Biochemist: What are we starting from? Here are the sequences.

Target, a bacterial response regulatory domain-containing protein: MLKGRNRILIVDDEPDILLMLRVNLEAEGYETLLASDGATALRRIEEERPDLVLLDIMMPIVDGWGVLDEVGGSDSGPRVIMLSAKAGEDDVLRAWRNGADEYVTKPFDPDRLMVLVEEVLERSADDRKARRESAIAQSAEVSGEGGEP

Starting minibinder: SKKEEYPFMRKFLLSAIRRMKKKIKSLKGKKEKVILTKIVDVMDYIVENFDLSEEELEFIYKVGLKVLEIVRELVKQ

Computed backbone of the complex, before any changes:
Amino acid sequence: MLKGRNRILIVDDEPDILLMLRVNLEAEGYETLLASDGATALRRIEEERPDLVLLDIMMPIVDGWGVLDEVGGSDSGPRVIMLSAKAGEDDVLRAWRNGADEYVTKPFDPDRLMVLVEEVLERSADDRKARRESAIAQSAEVSGEGGEP
Amino acid sequence: SKKEEYPFMRKFLLSAIRRMKKKIKSLKGKKEKVILTKIVDVMDYIVENFDLSEEELEFIYKVGLKVLEIVRELVKQ
Repeated sequence: MLKGRNRILIVDDEPDILLMLRVNLEAEGYETLLASDGATALRRIEEERPDLVLLDIMMPIVDGWGVLDEVGGSDSGPRVIMLSAKAGEDDVLRAWRNGADEYVTKPFDPDRLMVLVEEVLERSADDRKARRESAIAQSAEVSGEGGEP
Repeated sequence: SKKEEYPFMRKFLLSAIRRMKKKIKSLKGKKEKVILTKIVDVMDYIVENFDLSEEELEFIYKVGLKVLEIVRELVKQ
């Protein structure tokens, strides 16, 4: 496995969560970077150019939405997995429309998260677009696409 | 983000320990393999068999991080 060539930025304002995710990702073979707020996250993305960002939404000052707005959806930027306690259909749809590559609700399983990280890192540009389009359509379905004439 | 939003600290630690065992098993010809295996086996036993506080879980995570650092250095050799 050449997972040690991929660098993952972990963004969460909770120190215990940063440690937890770091140990699991490094045990899986990834290199990790840490940010405890959105401003630091944006700086590290610019300076370190991680391949993927695990991005918590609820943070003070610059939240995860602010980070996603800056970096999401670019083929030249990092891939983004949003982590959220909220599974509201509006938040899920917002994430996909703003360029997230996946949306994961808490609580989550560590083994499934590691599989998802690998999958997202390996997606082609076409697969990223197809996944996002499918997720938007599915999310809009759940939010009540009742505009029937 | 709050600690309550990530309530599975123990579950994640057990998962990380399993992955550490796999990485250590792949160390070929390194004398350190035996002692690292024993350290991780003790970590596994403690986490599986004791009701640990958040502080105690955090300590074991930090030991795990050090183990991974050592493994990474041994692979470079």

Structural biologist: Binder helix 1 lays Phe12 against target Met20, Asn24, Phe108 and Pro110, while its Arg19 pairs with target Glu28 and Asp111. Helix 3 covers target Leu19 and Val23. Every structure and change in binding here is computed, and none is measured.

Biochemist: Up, down or flat: what does Phe12Arg do to binding?

Structural biologist: Sharply down, in the prediction. The binder no longer settles into a reliable pose. Phe12 lies on a largely hydrophobic patch, where burying a charge is probably costly.

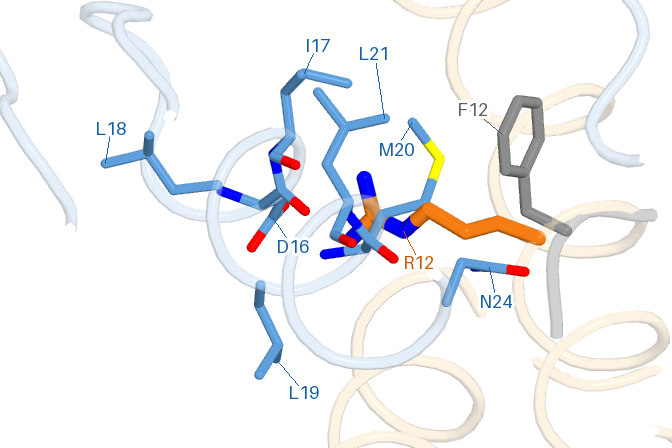
Phe12Arg laid onto the earlier pose near target Met20 and Asn24, with the old side chain gray, the new one orange and target residues blue. These views use one predicted model apiece and draw its polar contacts as dashes; a bond that most other predictions lack is treated as absent in the text.

Biochemist: Is Lys23Glu bad news?

Structural biologist: Yes, predicted binding suffers badly. Lys23 rests on target Ala27, which glutamate hardly reaches, and binder Ala16 loses its backbone hydrogen bond to target Asn24. Nearby target Glu26 and Glu28 may repel the new acid.

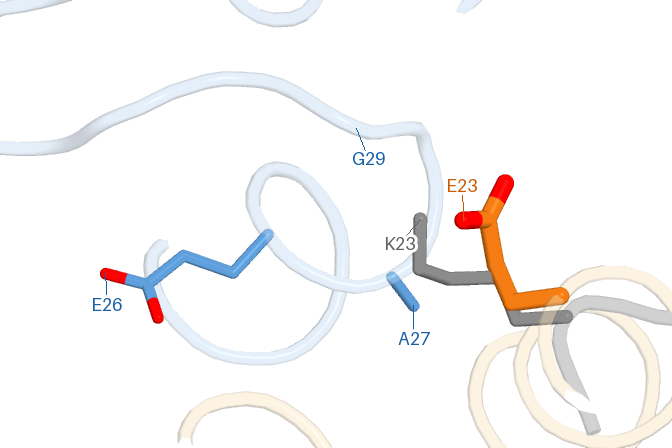
Lys23Glu beside target Glu26, Ala27 and Gly29.

Biochemist: Does Ser1Arg + Tyr6His + Phe8Tyr strengthen or weaken the complex?

Structural biologist: Neither, as modelled. Tyr8 keeps the contact with target Pro107, adds Met20 and hydrogen-bonds to the Phe108 backbone, without apparent benefit. Arg1 and His6 make no lasting contact.

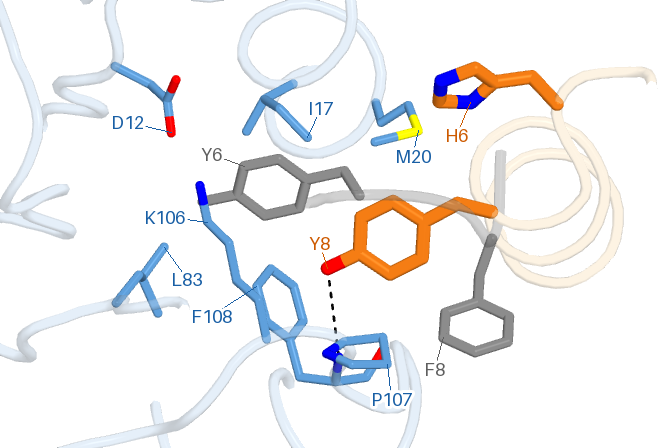
Phe8Tyr and Tyr6His, with target Met20, Pro107 and Phe108.

Biochemist: Would Ser15Tyr bind any differently?

Structural biologist: Yes, far more weakly by prediction. Serine sits against target Pro110 and hydrogen-bonds to Asp111. With tyrosine the binder shifts pose, and the ring meets target Met20, Val23 and Asn24. It probably cannot fit the original space.

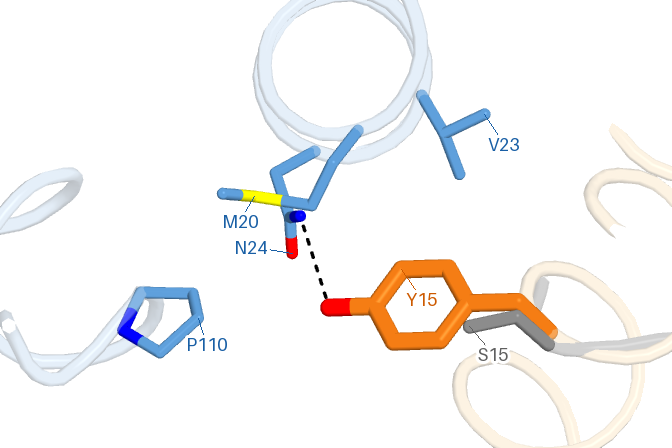
Ser15Tyr, with the old binder laid onto the new pose, near target Met20, Val23, Asn24 and Pro110.

Biochemist: Which way does Glu58Lys move binding?

Structural biologist: Up, in the model. Glu58 sits close to target Asp16, acid against acid. Lysine forms a salt bridge there and also lies against target Leu19, so repulsion plausibly becomes attraction. This variant is now the current lead.

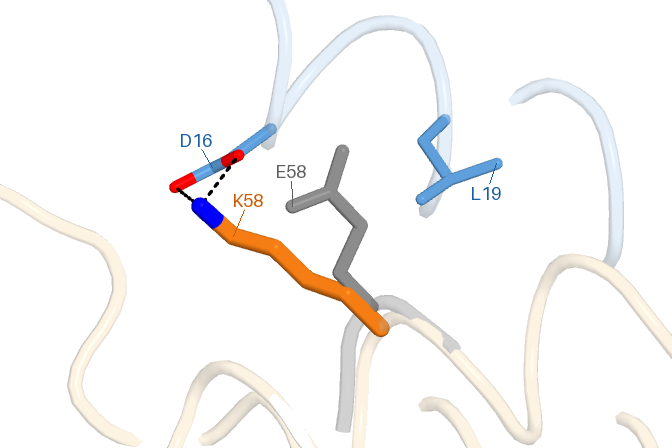
Glu58Lys with target Asp16 and Leu19.

Biochemist: Does Tyr6Phe + Ala16Thr + Arg19Glu spell trouble?

Structural biologist: Yes, predicted binding falls steeply, and no dependable pose emerges. Threonine may crowd target Asn24, where alanine fits closely, and glutamate cannot replace Arg19's salt bridges to target Glu28 and Asp111. The blame can't be pinned on one substitution.

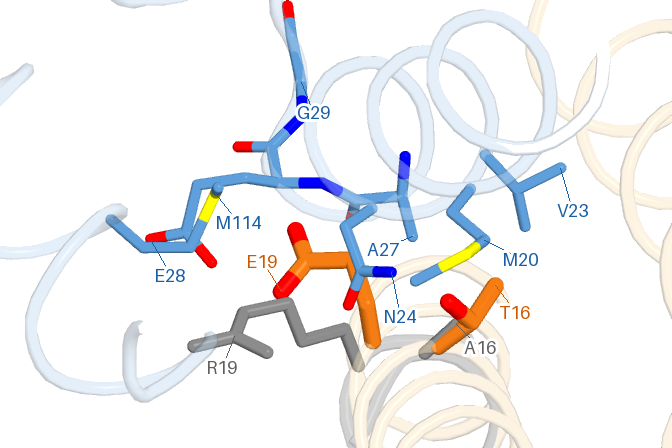
Arg19Glu and Ala16Thr laid onto the earlier pose, near target Asn24, Ala27 and Glu28.

Biochemist: Is the complex stronger or weaker with Phe12Gly + Arg19Lys?

Structural biologist: Neither, by prediction. Glycine gives up the ring's packing but keeps the backbone hydrogen bond to target Asn24. Lys19 retains the bridge to target Asp111, loses the one to Glu28 and hydrogen-bonds to Asn24. The contacts don't explain why losing the ring is tolerated.

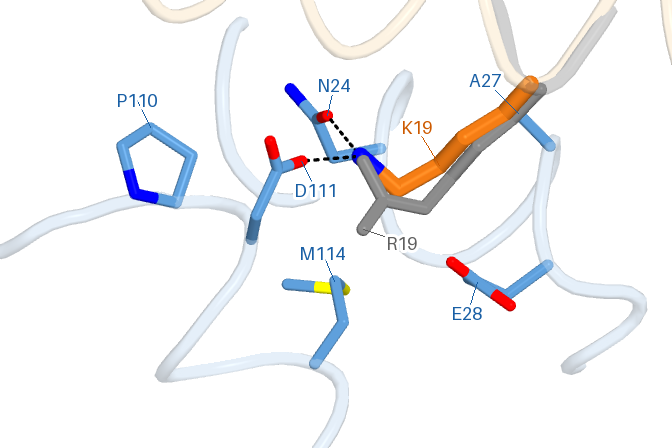
Arg19Lys with target Asn24, Glu28 and Asp111.

Biochemist: Would Lys11Leu + Lys23Arg + Glu54Arg differ from the current lead?

Structural biologist: Yes, it is expected to bind more strongly, and becomes the current lead. Arg54 replaces another acid near target Asp16 with a salt bridge. Arg23 hydrogen-bonds to the target's Glu26 backbone and lies against Ala27 and Gly29, which lysine only grazes. Leu11 stays on target Pro110 but gives up a bridge to Asp109. Their separate shares are unresolved.

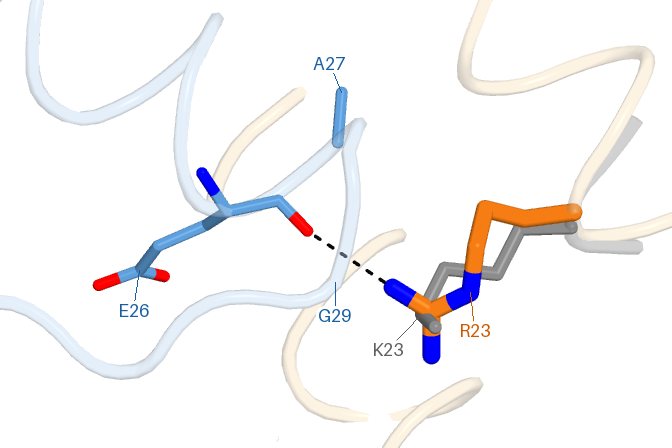
Lys23Arg with target Glu26, Ala27 and Gly29.

Biochemist: Up, down or flat for Phe8Tyr + Leu11Lys?

Structural biologist: Flat, as computed. Tyr8 again reaches target Met20 and the Phe108 backbone, and Lys11 restores the bridge to target Asp109. Exposed polar contacts may gain little over contacts with water.

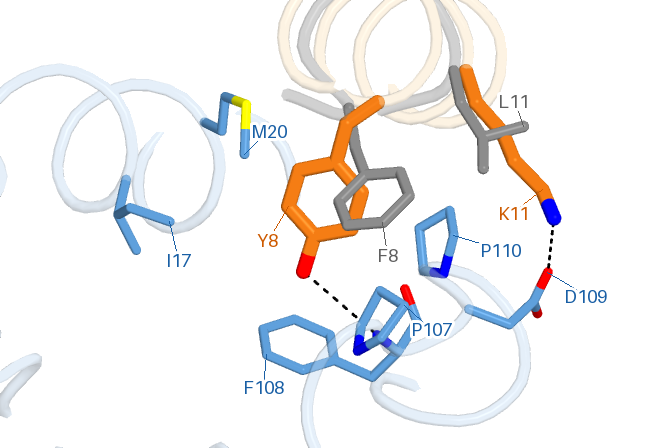
Phe8Tyr and Leu11Lys with target Met20, Phe108, Asp109 and Pro110.

Biochemist: Is Ser15Met bad for binding?

Structural biologist: Yes, the prediction is weaker. Methionine touches target Pro110 and Asp111 but loses serine's hydrogen bond. Together with the tyrosine result, that suggests this spot needs something small and polar.

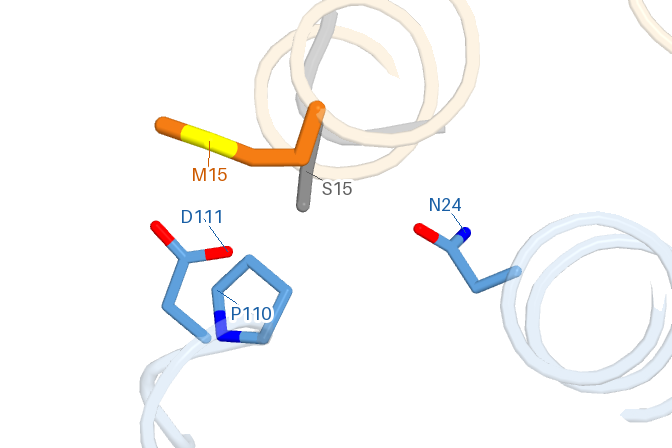
Ser15Met with target Asn24, Pro110 and Asp111.

Biochemist: Does Leu11Lys alone tighten or loosen the complex?

Structural biologist: Neither, in the model. Both residues lean on target Pro110, and lysine's bridge to Asp109 brings no net gain. So the earlier triple substitution probably owes its advantage to Arg23, Arg54 or both.

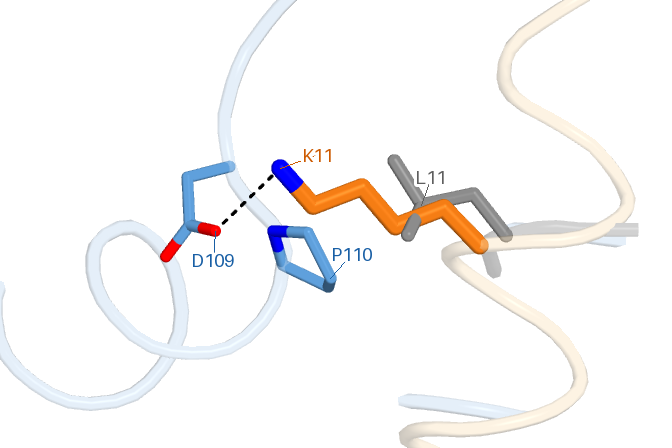
Leu11Lys with target Asp109 and Pro110.

Biochemist: Would Ala16Leu + Lys58Val change anything?

Structural biologist: Yes, predicted binding is much weaker. Leu16 still touches target Val23 and Asn24, but the backbone hydrogen bonds to Asn24 from binder positions 12 and 16 both vanish, as though the bulk pushes the helix away. Val58 also forfeits the bridge to target Asp16, so either could be responsible.

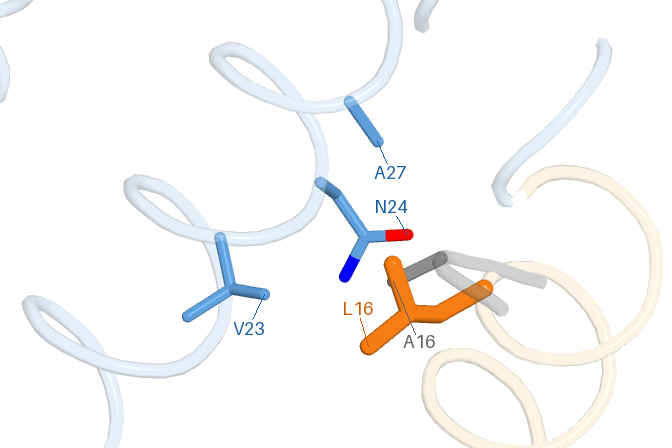
Ala16Leu with target Val23, Asn24 and Ala27.

Biochemist: Where does Lys2Arg + Glu5Val + Arg19Glu send binding?

Structural biologist: It stays flat, by prediction. Glu19 loses both salt bridges and sits near target Glu28, a like charge. New contacts, Arg2 on target Glu14 and Val5 on target Ile17, may compensate. Evidently glutamate at 19 does not always disrupt the complex.

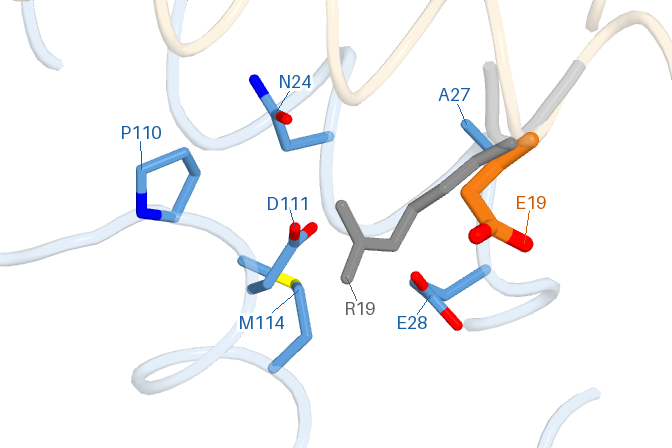
Arg19Glu with target Ala27, Glu28 and Asp111.

Biochemist: Is Arg54Tyr + Arg72His bad news?

Structural biologist: No, the predicted effect is neutral. Tyr54 hydrogen-bonds to target Asp16 in place of the salt bridge, and His72 loses the bridge to target Glu26. Neither bridge seems essential, perhaps because Lys58 still pairs with target Asp16.

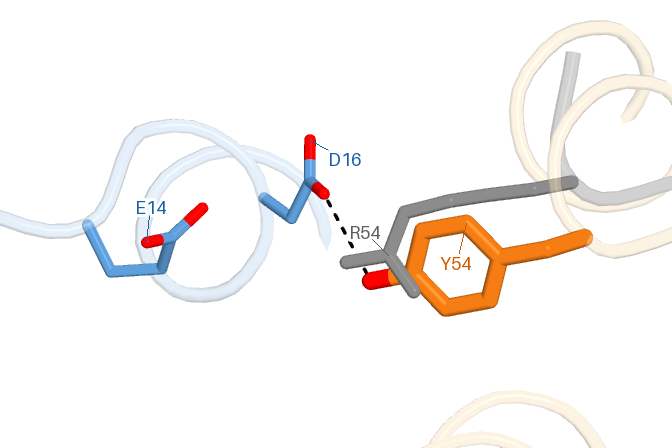
Arg54Tyr with target Glu14 and Asp16.

Biochemist: Does Arg19Leu + Arg54Lys + Lys58Glu strengthen or weaken things?

Structural biologist: It weakens the modelled complex. Lys54 keeps a bridge to target Asp16, but Glu58 puts an acid back beside it, undoing an earlier gain. Leu19 keeps touching target Ala27 and Glu28 but loses both salt bridges, which may add to the cost.

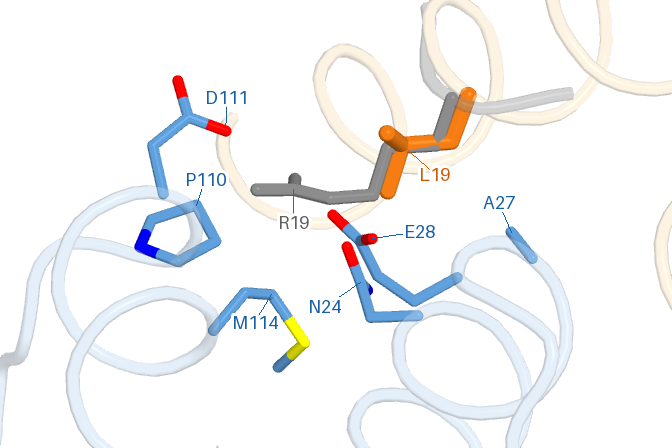
Arg19Leu with target Ala27, Glu28 and Asp111.

Biochemist: Would Phe8Ile + Arg54Lys + Leu68Ala bind differently from the current lead?

Structural biologist: Essentially no differently, as predicted. Ile8 trades target Pro107 for Met20, and Lys54 still bridges to target Asp16. Ala68 touches target Glu26 but no longer Val23 or Ala27, so leucine's extra packing looks dispensable here.

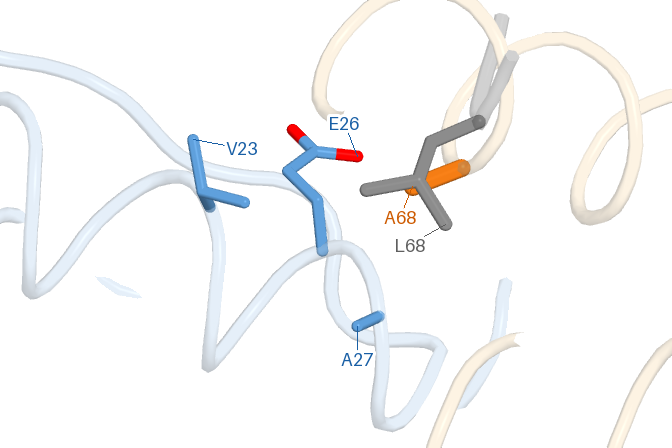
Leu68Ala with target Val23, Glu26 and Ala27.

Biochemist: Up, down or flat with Leu11Lys + Tyr61Phe?

Structural biologist: The prediction is flat. Lys11 regains its bridge to target Asp109, and Phe61 covers target Leu19, Met20 and Val23 just as tyrosine does. The hydroxyl appears unnecessary on that hydrophobic surface.

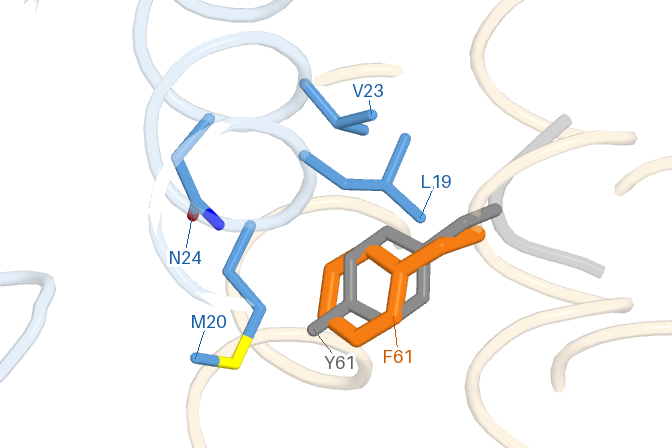
Tyr61Phe with target Leu19, Met20 and Val23.

Biochemist: Does Lys2Asn + Met20Ile + Leu68Trp hurt?

Structural biologist: Yes, badly, in the model. Binder positions 2 and 20 have little or no target contact before or after. Trp68 hydrogen-bonds to target Glu26 but leaves Val23, and binder Ser15 loses its bond to target Asp111. The big ring may unseat the binder, though it isn't tested alone.

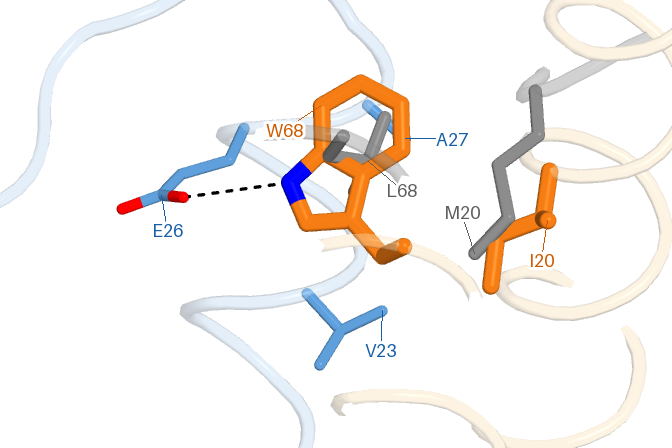
Leu68Trp and Met20Ile with target Val23, Glu26 and Ala27.

Biochemist: Does Phe8Trp + Phe12Met strengthen or weaken the complex?

Structural biologist: It strengthens the predicted complex and becomes the current lead. Phe8 rests only on target Pro107, whereas tryptophan spans Ile17, Met20, Lys106, Pro107 and Phe108 and hydrogen-bonds to the Phe108 backbone. Met12 preserves phenylalanine's contacts. Tyr8 makes that hydrogen bond without a gain, so broader packing is a plausible explanation, though flexible Met12 may also contribute.

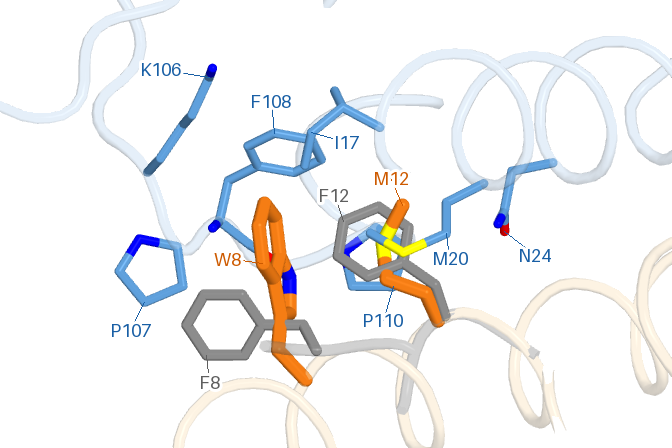
Phe8Trp and Phe12Met with target Ile17, Met20, Pro107, Phe108 and Pro110.

Biochemist: So which design comes out best?

Structural biologist: That one, carrying Phe8Trp + Lys11Leu + Phe12Met + Lys23Arg + Glu54Arg + Glu58Lys. It is predicted to bind far better than the start, with a confidently modelled interface.

Its sequence: SKKEEYPWMRLMLLSAIRRMKKRIKSLKGKKEKVILTKIVDVMDYIVENFDLSREELKFIYKVGLKVLEIVRELVKQ

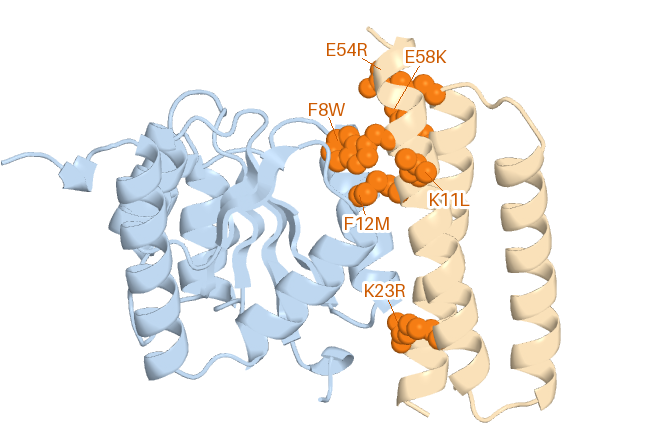
The final complex, with the target pale blue, the binder pale orange and side chains that differ from the start as orange spheres.

Biochemist: What does this target want from a binder?

Structural biologist: The predictions favor hydrophobic cover around target Met20 and Phe108, best supplied here by Trp8 with Met12, along with an aromatic ring at binder position 61 over target Leu19 and Val23. They favor small residues where helix 1 comes close: Ser15 bonding to target Asp111 and, less certainly, Ala16 against target Asn24. Positive charge suits the acidic edges, most clearly Lys58 by target Asp16, with Arg54 and Arg23 carried in together. Arg19 pairs well with target Glu28 and Asp111, but can be replaced in some combinations, and positions 11 and 72 look forgiving. The predictions argue against arginine at 12, acids at 23 or 58, and bulk at 15, and possibly at 16 and 68.